Researcher: The target is a sporulation related domain protein from Thiomonas, with this sequence: MAEPKALGHRRVRLARTCEQVGWYVQVGAFAEDVRFERLRSRLARDGFETCKAPQTPQNLRLLLVGAYPTRERADQARMRLEKLLGSASYLRHLPTSKHAP

The starting binder is a nanobody: QVQLVESGGGLVQPGGSLRLSCAASGFTDDIGVMAWFRQAPGKEREGVSWLRTYNGRTTYVDSVKDRFTISRHNANNTVYLQMNMLKPEDTAIYYCAARLGDGSDLDANYFAYWGQGTQVTVSS

Here is the predicted structure of the unmutated complex.
């Protein structure tokens, strides 16, 4: 039961806060939970690792894909996600650093 | 149109070898993981082997470690499963699967593309 993947029976609908340090692709910003979860579940079914940004503007939920170990890897994913989703996506590094560009 | 086509299955004696092939077509070059799953009669589908296209890293279920090898031929988008030292418990339908995402959870629920399967039977 203590398998490498978490929980073994984890529900796909549960959103987790992004906790790993690294590069992420922001694929959406949502005022409504139902729209956030719709995109999250679609990306999860396609095998992307998704999470919710830990600190966001009020009234918004930011959907991130990651973590990636390098900016280059994240940018490759960003370009693929832009093509797949038909909408703009952006790189973010977490945690946000005062020295980050 | 995206398509995965398995081949190479068949009947083999215990201790024998088979090499499965999976030809992928209609994909962009951005496949994140290619994998083999299997389903024995009366059992749930289980993962067998995974290959991450980014760096070629491979992962195996414990029961096949040191007997099975997953590999990829980049020029024709073909992935292989070399199966050595086959046992009766390896009897199953073997499925090729692929997904675009590179996430860490390799459960079958996170693979969007599947082949039709090829039968492997290990029997004396």
């Amino acid at each position: 039961m203590a398998e490498p993947k978490a929980l073994g029976h984890r529900r796909v609908r549960l959103a987790r806060t992004c906790e790993q340090v690294g590069w992420y692709v922001q694929v959406g910003a949502f005022a409504e939970d139902v729209r956030f979860e719709r995109l999250r579940s679609r990306l999860a079914r396609d095998g992307f690792e998704t999470c919710k940004a830990p600190q966001t503007p009020q009234n918004l939920r930011l959907l991130l894909v990651g973590a990636y170990p390098t900016r280059e890897r994240a940018d490759q994913a960003r370009m693929r996600l832009e093509k797949l989703l038909g909408s703009a996506s952006y790189l973010r590094h977490l945690p946000t650093s005062k020295h980050a560009p | 149109q995206v398509q995965l086509v398995e081949s190479g299955g068949g009947l083999v004696q215990p201790g024998g070898s088979l090499r499965l092939s999976c030809a992928a077509s209609g994909f962009t070059d951005d496949i994140g993981v290619m994998a083999w799953f299997r389903q024995a009669p009366g059992k749930e589908r289980e993962g067998v082997s995974w290959l991450r296209t980014y760096n070629g890293r491979t992962t195996y279920v414990d029961s096949v470690k040191d007997r099975f090898t997953i590999s990829r031929h980049n020029a024709n988008n073909t992935v292989y499963l070399q199966m050595n030292m086959l046992k009766p418990e390896d009897t199953a339908i073997y499925y090729c699967a692929a997904r675009l995402g590179d996430g860490s959870d390799l459960d079958a629920n996170y693979f969007a593309y599947w082949g039709q399967g090829t039968q492997v039977t290990v029997s004396s």

Where do they meet?

Modeller: All structures and binding effects here are computed predictions, with no experimental measurements behind them. Numbering runs sequentially along each chain, without an antibody scheme.

The binder's CDR3 loop lies along the target's Asp46 to Glu49. Its Leu100 and Gly101 form backbone hydrogen bonds with Asp46, and its Asp102 and Gly103 do the same with Gly47. Nearby, the target offers Tyr68 and a helical surface bearing Arg73, Arg80, Lys83 and Leu84. The binder's CDR1 reaches Arg80 through Asp30, while Tyr54 in CDR2 rests against Arg73. This starting design is our first running best.

Researcher: What happens with serine in place of the binder's Gly101?

Modeller: The design is far less likely to bind, by the model. Gly101 hydrogen bonds to the backbone of the target's Asp46, and with serine no reliable complex emerges. Such a close approach may leave no room for a side chain, or require a backbone shape that glycine adopts most easily.

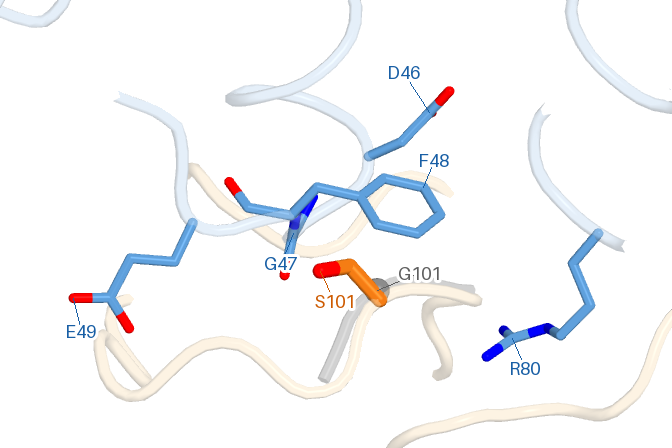
Serine in place of Gly101, overlaid on the earlier pose near target Asp46 to Glu49, with the old residue gray, the new one orange and the target blue. The close-ups each come from a single predicted structure, whose polar contacts are dashed; some don't hold up in repeat predictions, and the text doesn't count them.

Researcher: And glycine in place of Ser104, with valine in place of Ala112?

Modeller: That pair comes out far behind in the prediction. In CDR3, Ser104 hydrogen bonds to the target's Glu49, while Ala112 only grazes its Arg45 and Asp46. The variant cannot be placed with confidence. Losing the hydroxyl or adding valine's bulk could each be responsible.

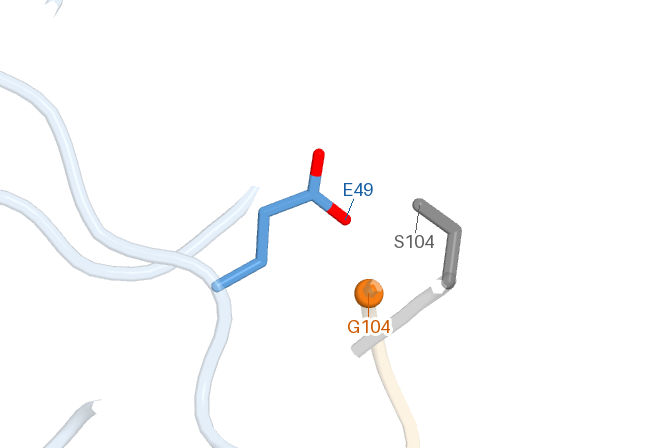
Glycine in place of Ser104, overlaid on the earlier pose beside target Glu49.

Researcher: What about glycine in place of Arg99 and glutamate in place of Asp102?

Modeller: The predicted effect is strongly negative. Arg99 in CDR3 lies against the target's Gly47, and Asp102 hydrogen bonds to its Tyr68 and forms a salt bridge with its Arg73. Glutamate keeps the charge with a longer reach, whereas glycine removes a whole side chain. No dependable pose remains, and the two effects cannot be separated.

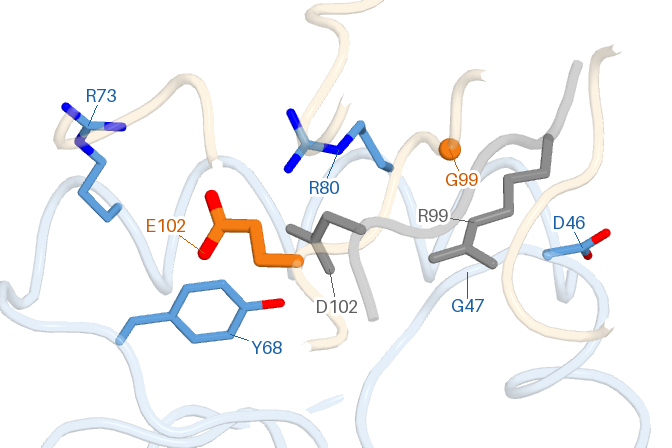
Glycine in place of Arg99 and glutamate in place of Asp102, with target Gly47, Tyr68 and Arg73.

Researcher: Suppose the only mutation is asparagine in place of Arg99.

Modeller: It underperforms badly in silico, with no settled position on the target. Asparagine may be too short to cover the target's Gly47 as arginine does, and it gives up a positive charge near the acidic Asp46.

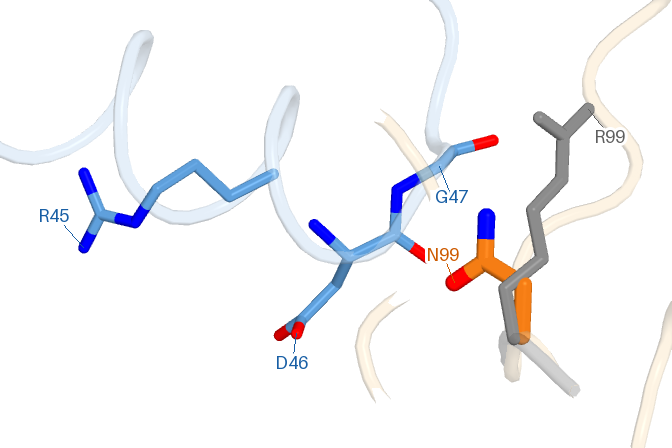
Asparagine in place of Arg99, overlaid on the earlier pose near target Arg45, Asp46 and Gly47.

Researcher: How does histidine in place of Ser104 fare?

Modeller: It is about level by the score, so serine stays. Histidine keeps both hydrogen bonds to the target's Glu49 and also leans against that residue. Either polar side chain seems able to serve the carboxylate, and the extra contact brings no evident gain.

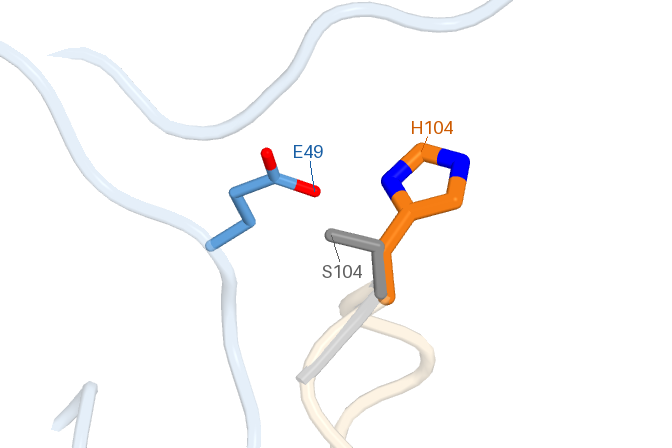
Histidine in place of Ser104, beside target Glu49.

Researcher: What of lysine in place of both Asp102 and Asp107?

Modeller: That design is far inferior by the score, and its placement is uncertain. Asp107 in CDR3 has no lasting target contact, but Asp102 pairs with the target's Arg73. Lysine at 102 would plausibly be repelled, though the second mutation may contribute.

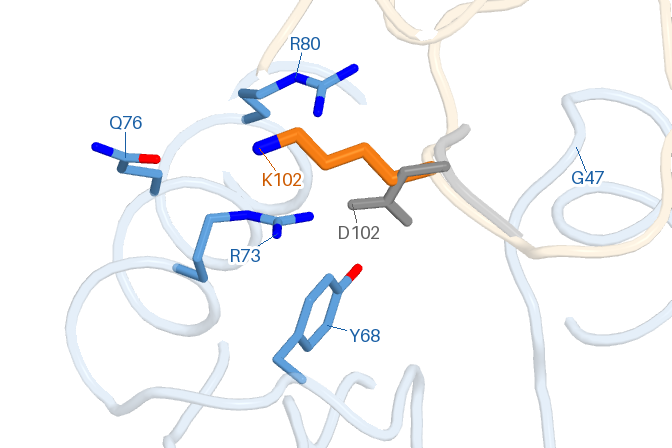
Lysine in place of Asp102, overlaid on the earlier pose near target Tyr68, Arg73 and Arg80.

Researcher: And arginine in place of Asp102, alone?

Modeller: It falls far behind in the prediction and yields no credible complex. Here position 102 is isolated: an acid that engages the target's Tyr68 and Arg73 becomes a large cation. This suggests that the basic patch wants a negative partner, although size may matter too.

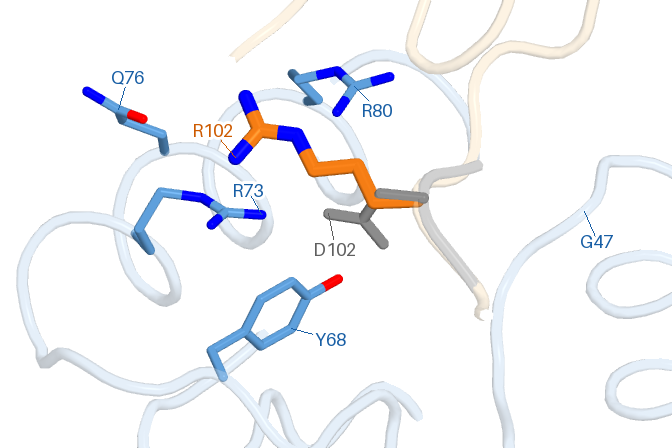
Arginine in place of Asp102, overlaid on the earlier pose near target Tyr68, Arg73 and Arg80.

Researcher: What follows from alanine in place of Leu100 and tyrosine in place of Phe111?

Modeller: Binding becomes much less likely, by the model, and no clear pose is found. Leu100 nestles against the target's Phe48 and Leu84, while Phe111, also in CDR3, merely brushes its Arg45. Alanine probably leaves the hydrophobic patch uncovered, but tyrosine's added hydroxyl cannot be cleared of blame.

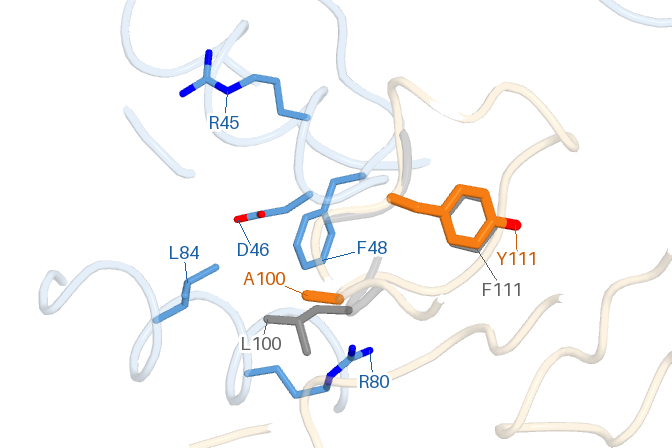
Alanine in place of Leu100 and tyrosine in place of Phe111, overlaid on the earlier pose near target Arg45, Phe48 and Leu84.

Researcher: Consider glutamate in place of Leu100, with tyrosine in place of Asp102.

Modeller: This underperforms heavily in silico. There is no trustworthy structure to inspect, but glutamate would bring a charge to the target's nonpolar Phe48 and Leu84, and tyrosine would forfeit the salt bridge to its Arg73. Either might suffice.

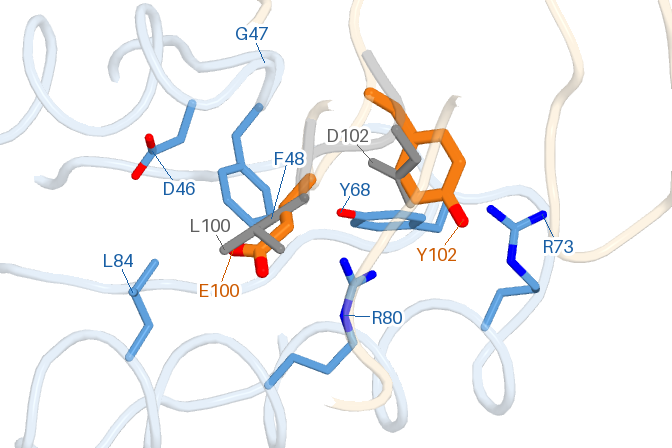
Glutamate in place of Leu100 and tyrosine in place of Asp102, overlaid on the earlier pose near target Phe48, Tyr68, Arg73 and Leu84.

Researcher: How about tyrosine in place of Arg99 and threonine in place of Ser104?

Modeller: The predicted effect is large and negative, leaving the pose unresolved. The original residues meet the target's Gly47 and Glu49, respectively. A rigid ring may substitute poorly for flexible arginine, or threonine's branch may disturb the loop despite keeping a hydroxyl.

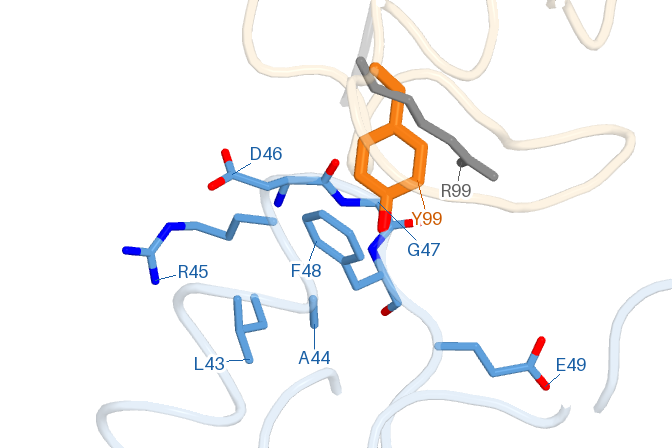
Tyrosine in place of Arg99, overlaid on the earlier pose along target Leu43 to Glu49.

Researcher: What does glutamine in place of Gly32 do?

Modeller: It comes out far ahead in the prediction and becomes the running best. Glycine at this CDR1 position hardly reaches the target's Arg80, whereas glutamine lies against it, perhaps filling a gap with a suitably polar group.

Other contacts shift too. The binder's Asp30 trades its backbone hydrogen bond to Arg80 for a salt bridge with the target's Lys83, and Asp102 switches its salt bridge from the target's Arg73 to Arg80. Leu100 gains a backbone hydrogen bond to the target's Asp46, while Ser104 loses one bond to Glu49. The benefit may come from this whole rearrangement.

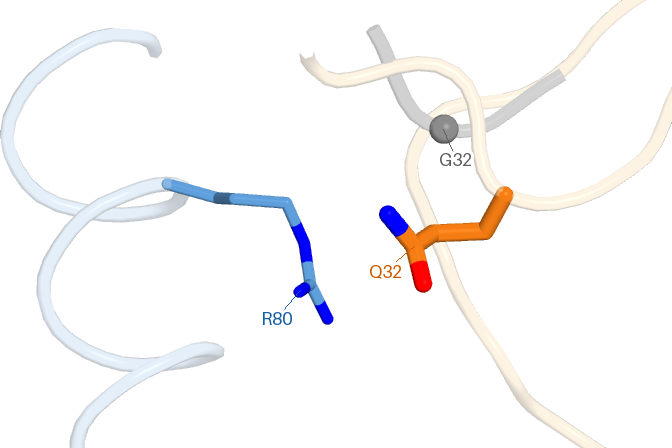
Glutamine in place of Gly32, beside target Arg80.

Researcher: On that background, what about tryptophan in place of Phe27 and lysine in place of Arg57?

Modeller: The design outperforms the running best in silico, and both mutations are carried forward. Phe27 in CDR1 has no persistent contact, but tryptophan rests on the target's Lys83 and Leu84, where a broad ring suits their hydrocarbon portions. Position 57 in CDR2 makes no stable contact either way, and the binder's Tyr110 lets go of the target's Val12 and Arg13. Tryptophan looks the likelier cause, though this pair alone cannot establish that.

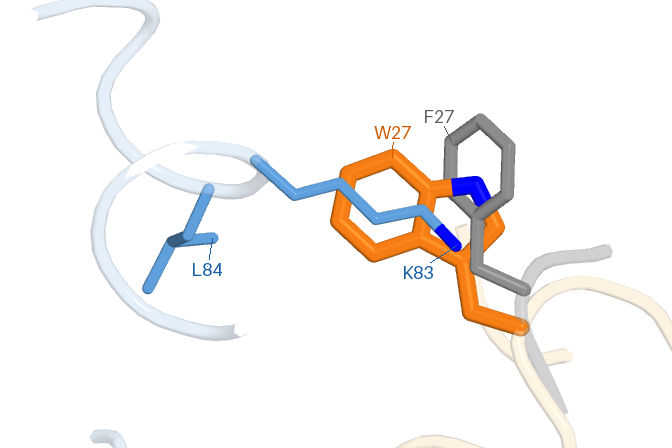
Tryptophan in place of Phe27, with target Lys83 and Leu84.

Researcher: And valine in place of Tyr54, with lysine in place of Arg99?

Modeller: By the score it is greatly inferior, with no convincing docked arrangement. Tyr54 had rested on the target's Arg73, and Arg99 on its Asp46 and Gly47. Valine removes an aromatic face, while lysine keeps the charge but lacks arginine's flat guanidinium group. Either loss could matter.

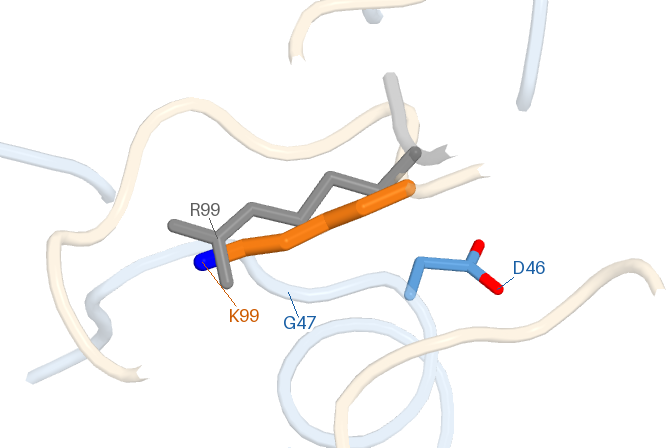
Lysine in place of Arg99, with target Asp46 and Gly47.

Researcher: What happens with glutamate in place of Asp102 and arginine in place of Asp105?

Modeller: This design is more likely to bind, by the model, and becomes the running best. Glutamate preserves aspartate's contacts with the target's Gly47, Tyr68 and Arg80. Position 105 in CDR3 goes from no regular contact to a light touch on the target's Glu49, so the charge reversal may help, but the contacts explain little. Glutamate at 102 is evidently acceptable here, hinting that its earlier setback came from losing Arg99 or from the different background.

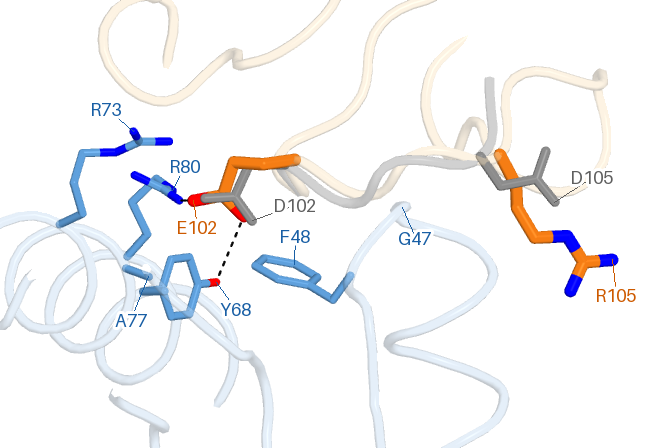
Glutamate in place of Asp102 and arginine in place of Asp105, with target Gly47, Tyr68 and Arg80.

Researcher: What about asparagine in place of Gly101 and lysine in place of Ala112?

Modeller: The pair lands far behind in the prediction, without a reliable pose. Both small residues sit against the target's Asp46, Gly101 through a backbone hydrogen bond and Ala112 through packing. Crowding is plausible at either position, even though lysine's charge complements aspartate.

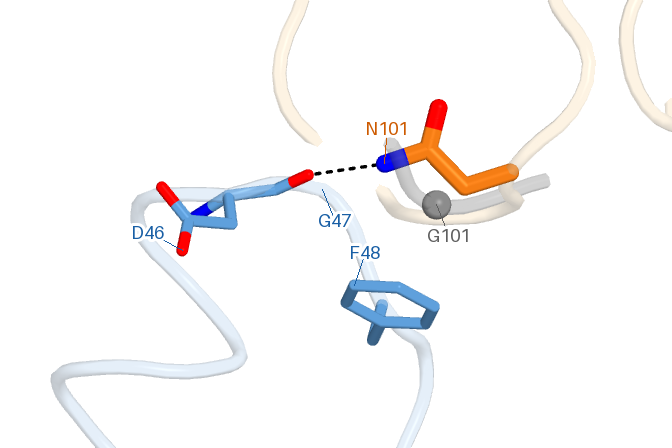
Asparagine in place of Gly101, with target Asp46, Gly47 and Phe48.

Researcher: Suppose we put phenylalanine back in place of Trp27.

Modeller: The predicted effect is negative, so tryptophan stays. The smaller ring loses the contacts with the target's Lys83 and Leu84. This single reversal isolates tryptophan's contribution, which probably comes from its greater reach.

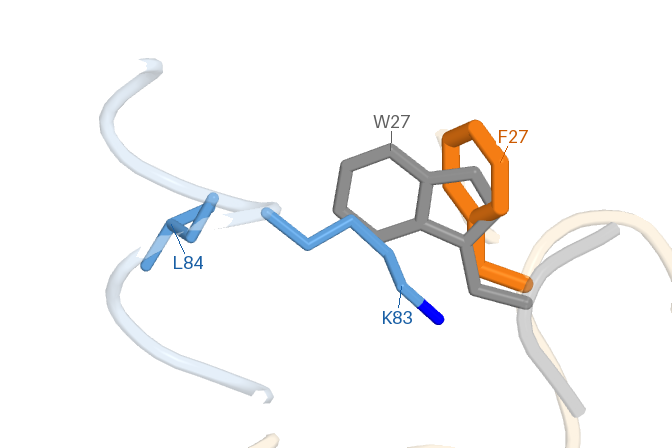
Phenylalanine in place of Trp27, with target Lys83 and Leu84.

Researcher: And phenylalanine in place of both Trp27 and Gly103?

Modeller: That underperforms the running best by a wide margin in silico. Position 27 again loses its contacts. Phe103 keeps the backbone bond to the target's Gly47 and presses on Gly47 and Glu49, and the binder's Tyr110 gains a backbone bond to Gly47. However, Ser104 loses both hydrogen bonds to Glu49. Since the drop exceeds that of the reversal alone, the ring at 103 probably adds harm by displacing those bonds.

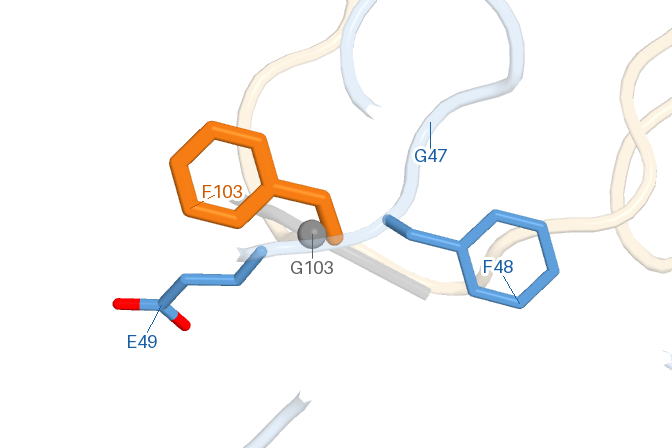
Phenylalanine in place of Gly103, with target Gly47, Phe48 and Glu49.

Researcher: How do glutamate in place of Gly101 and arginine in place of Tyr110 fare?

Modeller: They make the design far less likely to bind, by the model, and its position is undetermined. Tyr110 in CDR3 only skims the target's Ala44 to Gly47. Glutamate at 101 would put bulk and negative charge where glycine bonds to the target's Asp46. That fits the other replacements of Gly101, though arginine may share responsibility.

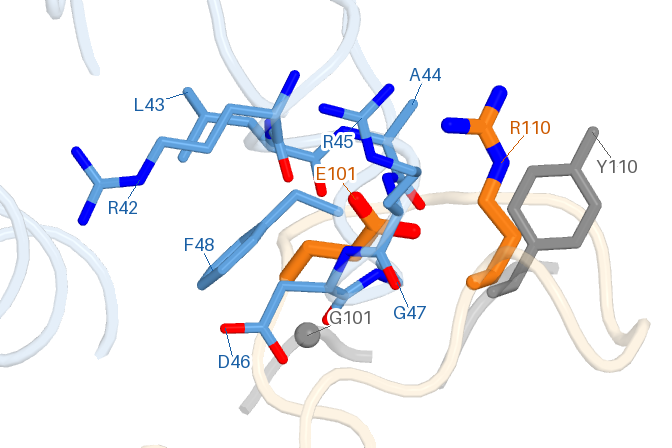
Glutamate in place of Gly101 and arginine in place of Tyr110, overlaid on the earlier pose along target Arg42 to Phe48.

Researcher: What does leucine in place of Gln32 do?

Modeller: It is far inferior by the score. Leucine still lies against the target's Arg80, but the binder's Leu100 loses its backbone hydrogen bond to that arginine. Filling the space seems insufficient, and glutamine's polar amide may help keep Arg80 positioned for its other partners.

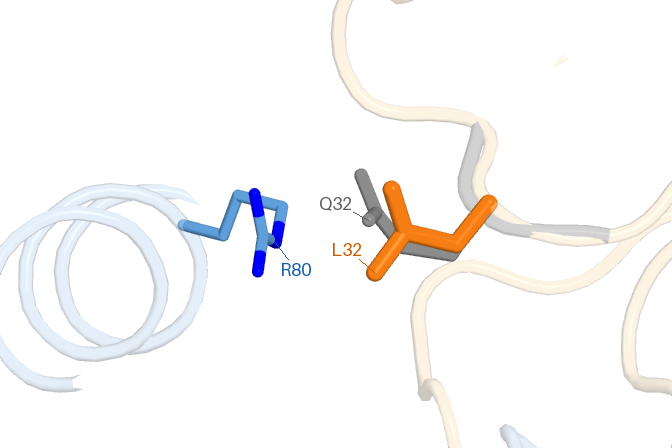
Leucine in place of Gln32, beside target Arg80.

Researcher: Which design is best overall?

Modeller: The one carrying Trp27, Gln32, Lys57, Glu102 and Arg105. It comes out far ahead of the start in the prediction, with a confidently modelled interface. Its sequence is: QVQLVESGGGLVQPGGSLRLSCAASGWTDDIQVMAWFRQAPGKEREGVSWLRTYNGKTTYVDSVKDRFTISRHNANNTVYLQMNMLKPEDTAIYYCAARLGEGSRLDANYFAYWGQGTQVTVSS

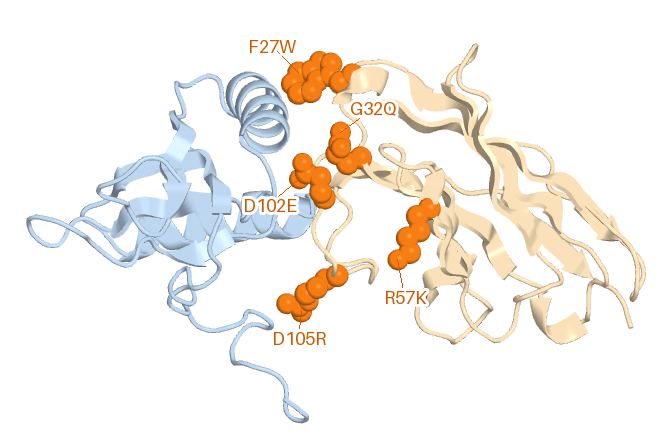
The whole final complex, with the target pale blue, the binder pale orange and side chains that differ from the start as orange spheres.

Researcher: So what does this target want from a binder?

Modeller: The predictions favor a CDR3 whose backbone hydrogen bonds along the target's Asp46 and Gly47, with glycine at binder positions 101 and 103. Around that core, they favor arginine at 99, leucine at 100 against the target's Phe48 and Leu84, and an acid at 102 for its Tyr68 and Arg80. At 104, serine or histidine supplies a hydrogen bond to the target's Glu49.

On the target's helix, they favor CDR1 residues that extend the interface: polar glutamine at 32 against Arg80, and a large tryptophan ring at 27 over Lys83 and Leu84. The binder's Asp30 and Tyr54 also meet that helix, and its Phe111 and Ala112 meet Arg45 and Asp46, though their separate contributions are unknown.

The predictions argue against side chains at 101, bulk at 103, positive charge at 102 and leucine at 32. Replacing Arg99 also looks costly, as does shrinking or charging Leu100, although the evidence for Leu100 comes only from paired mutations.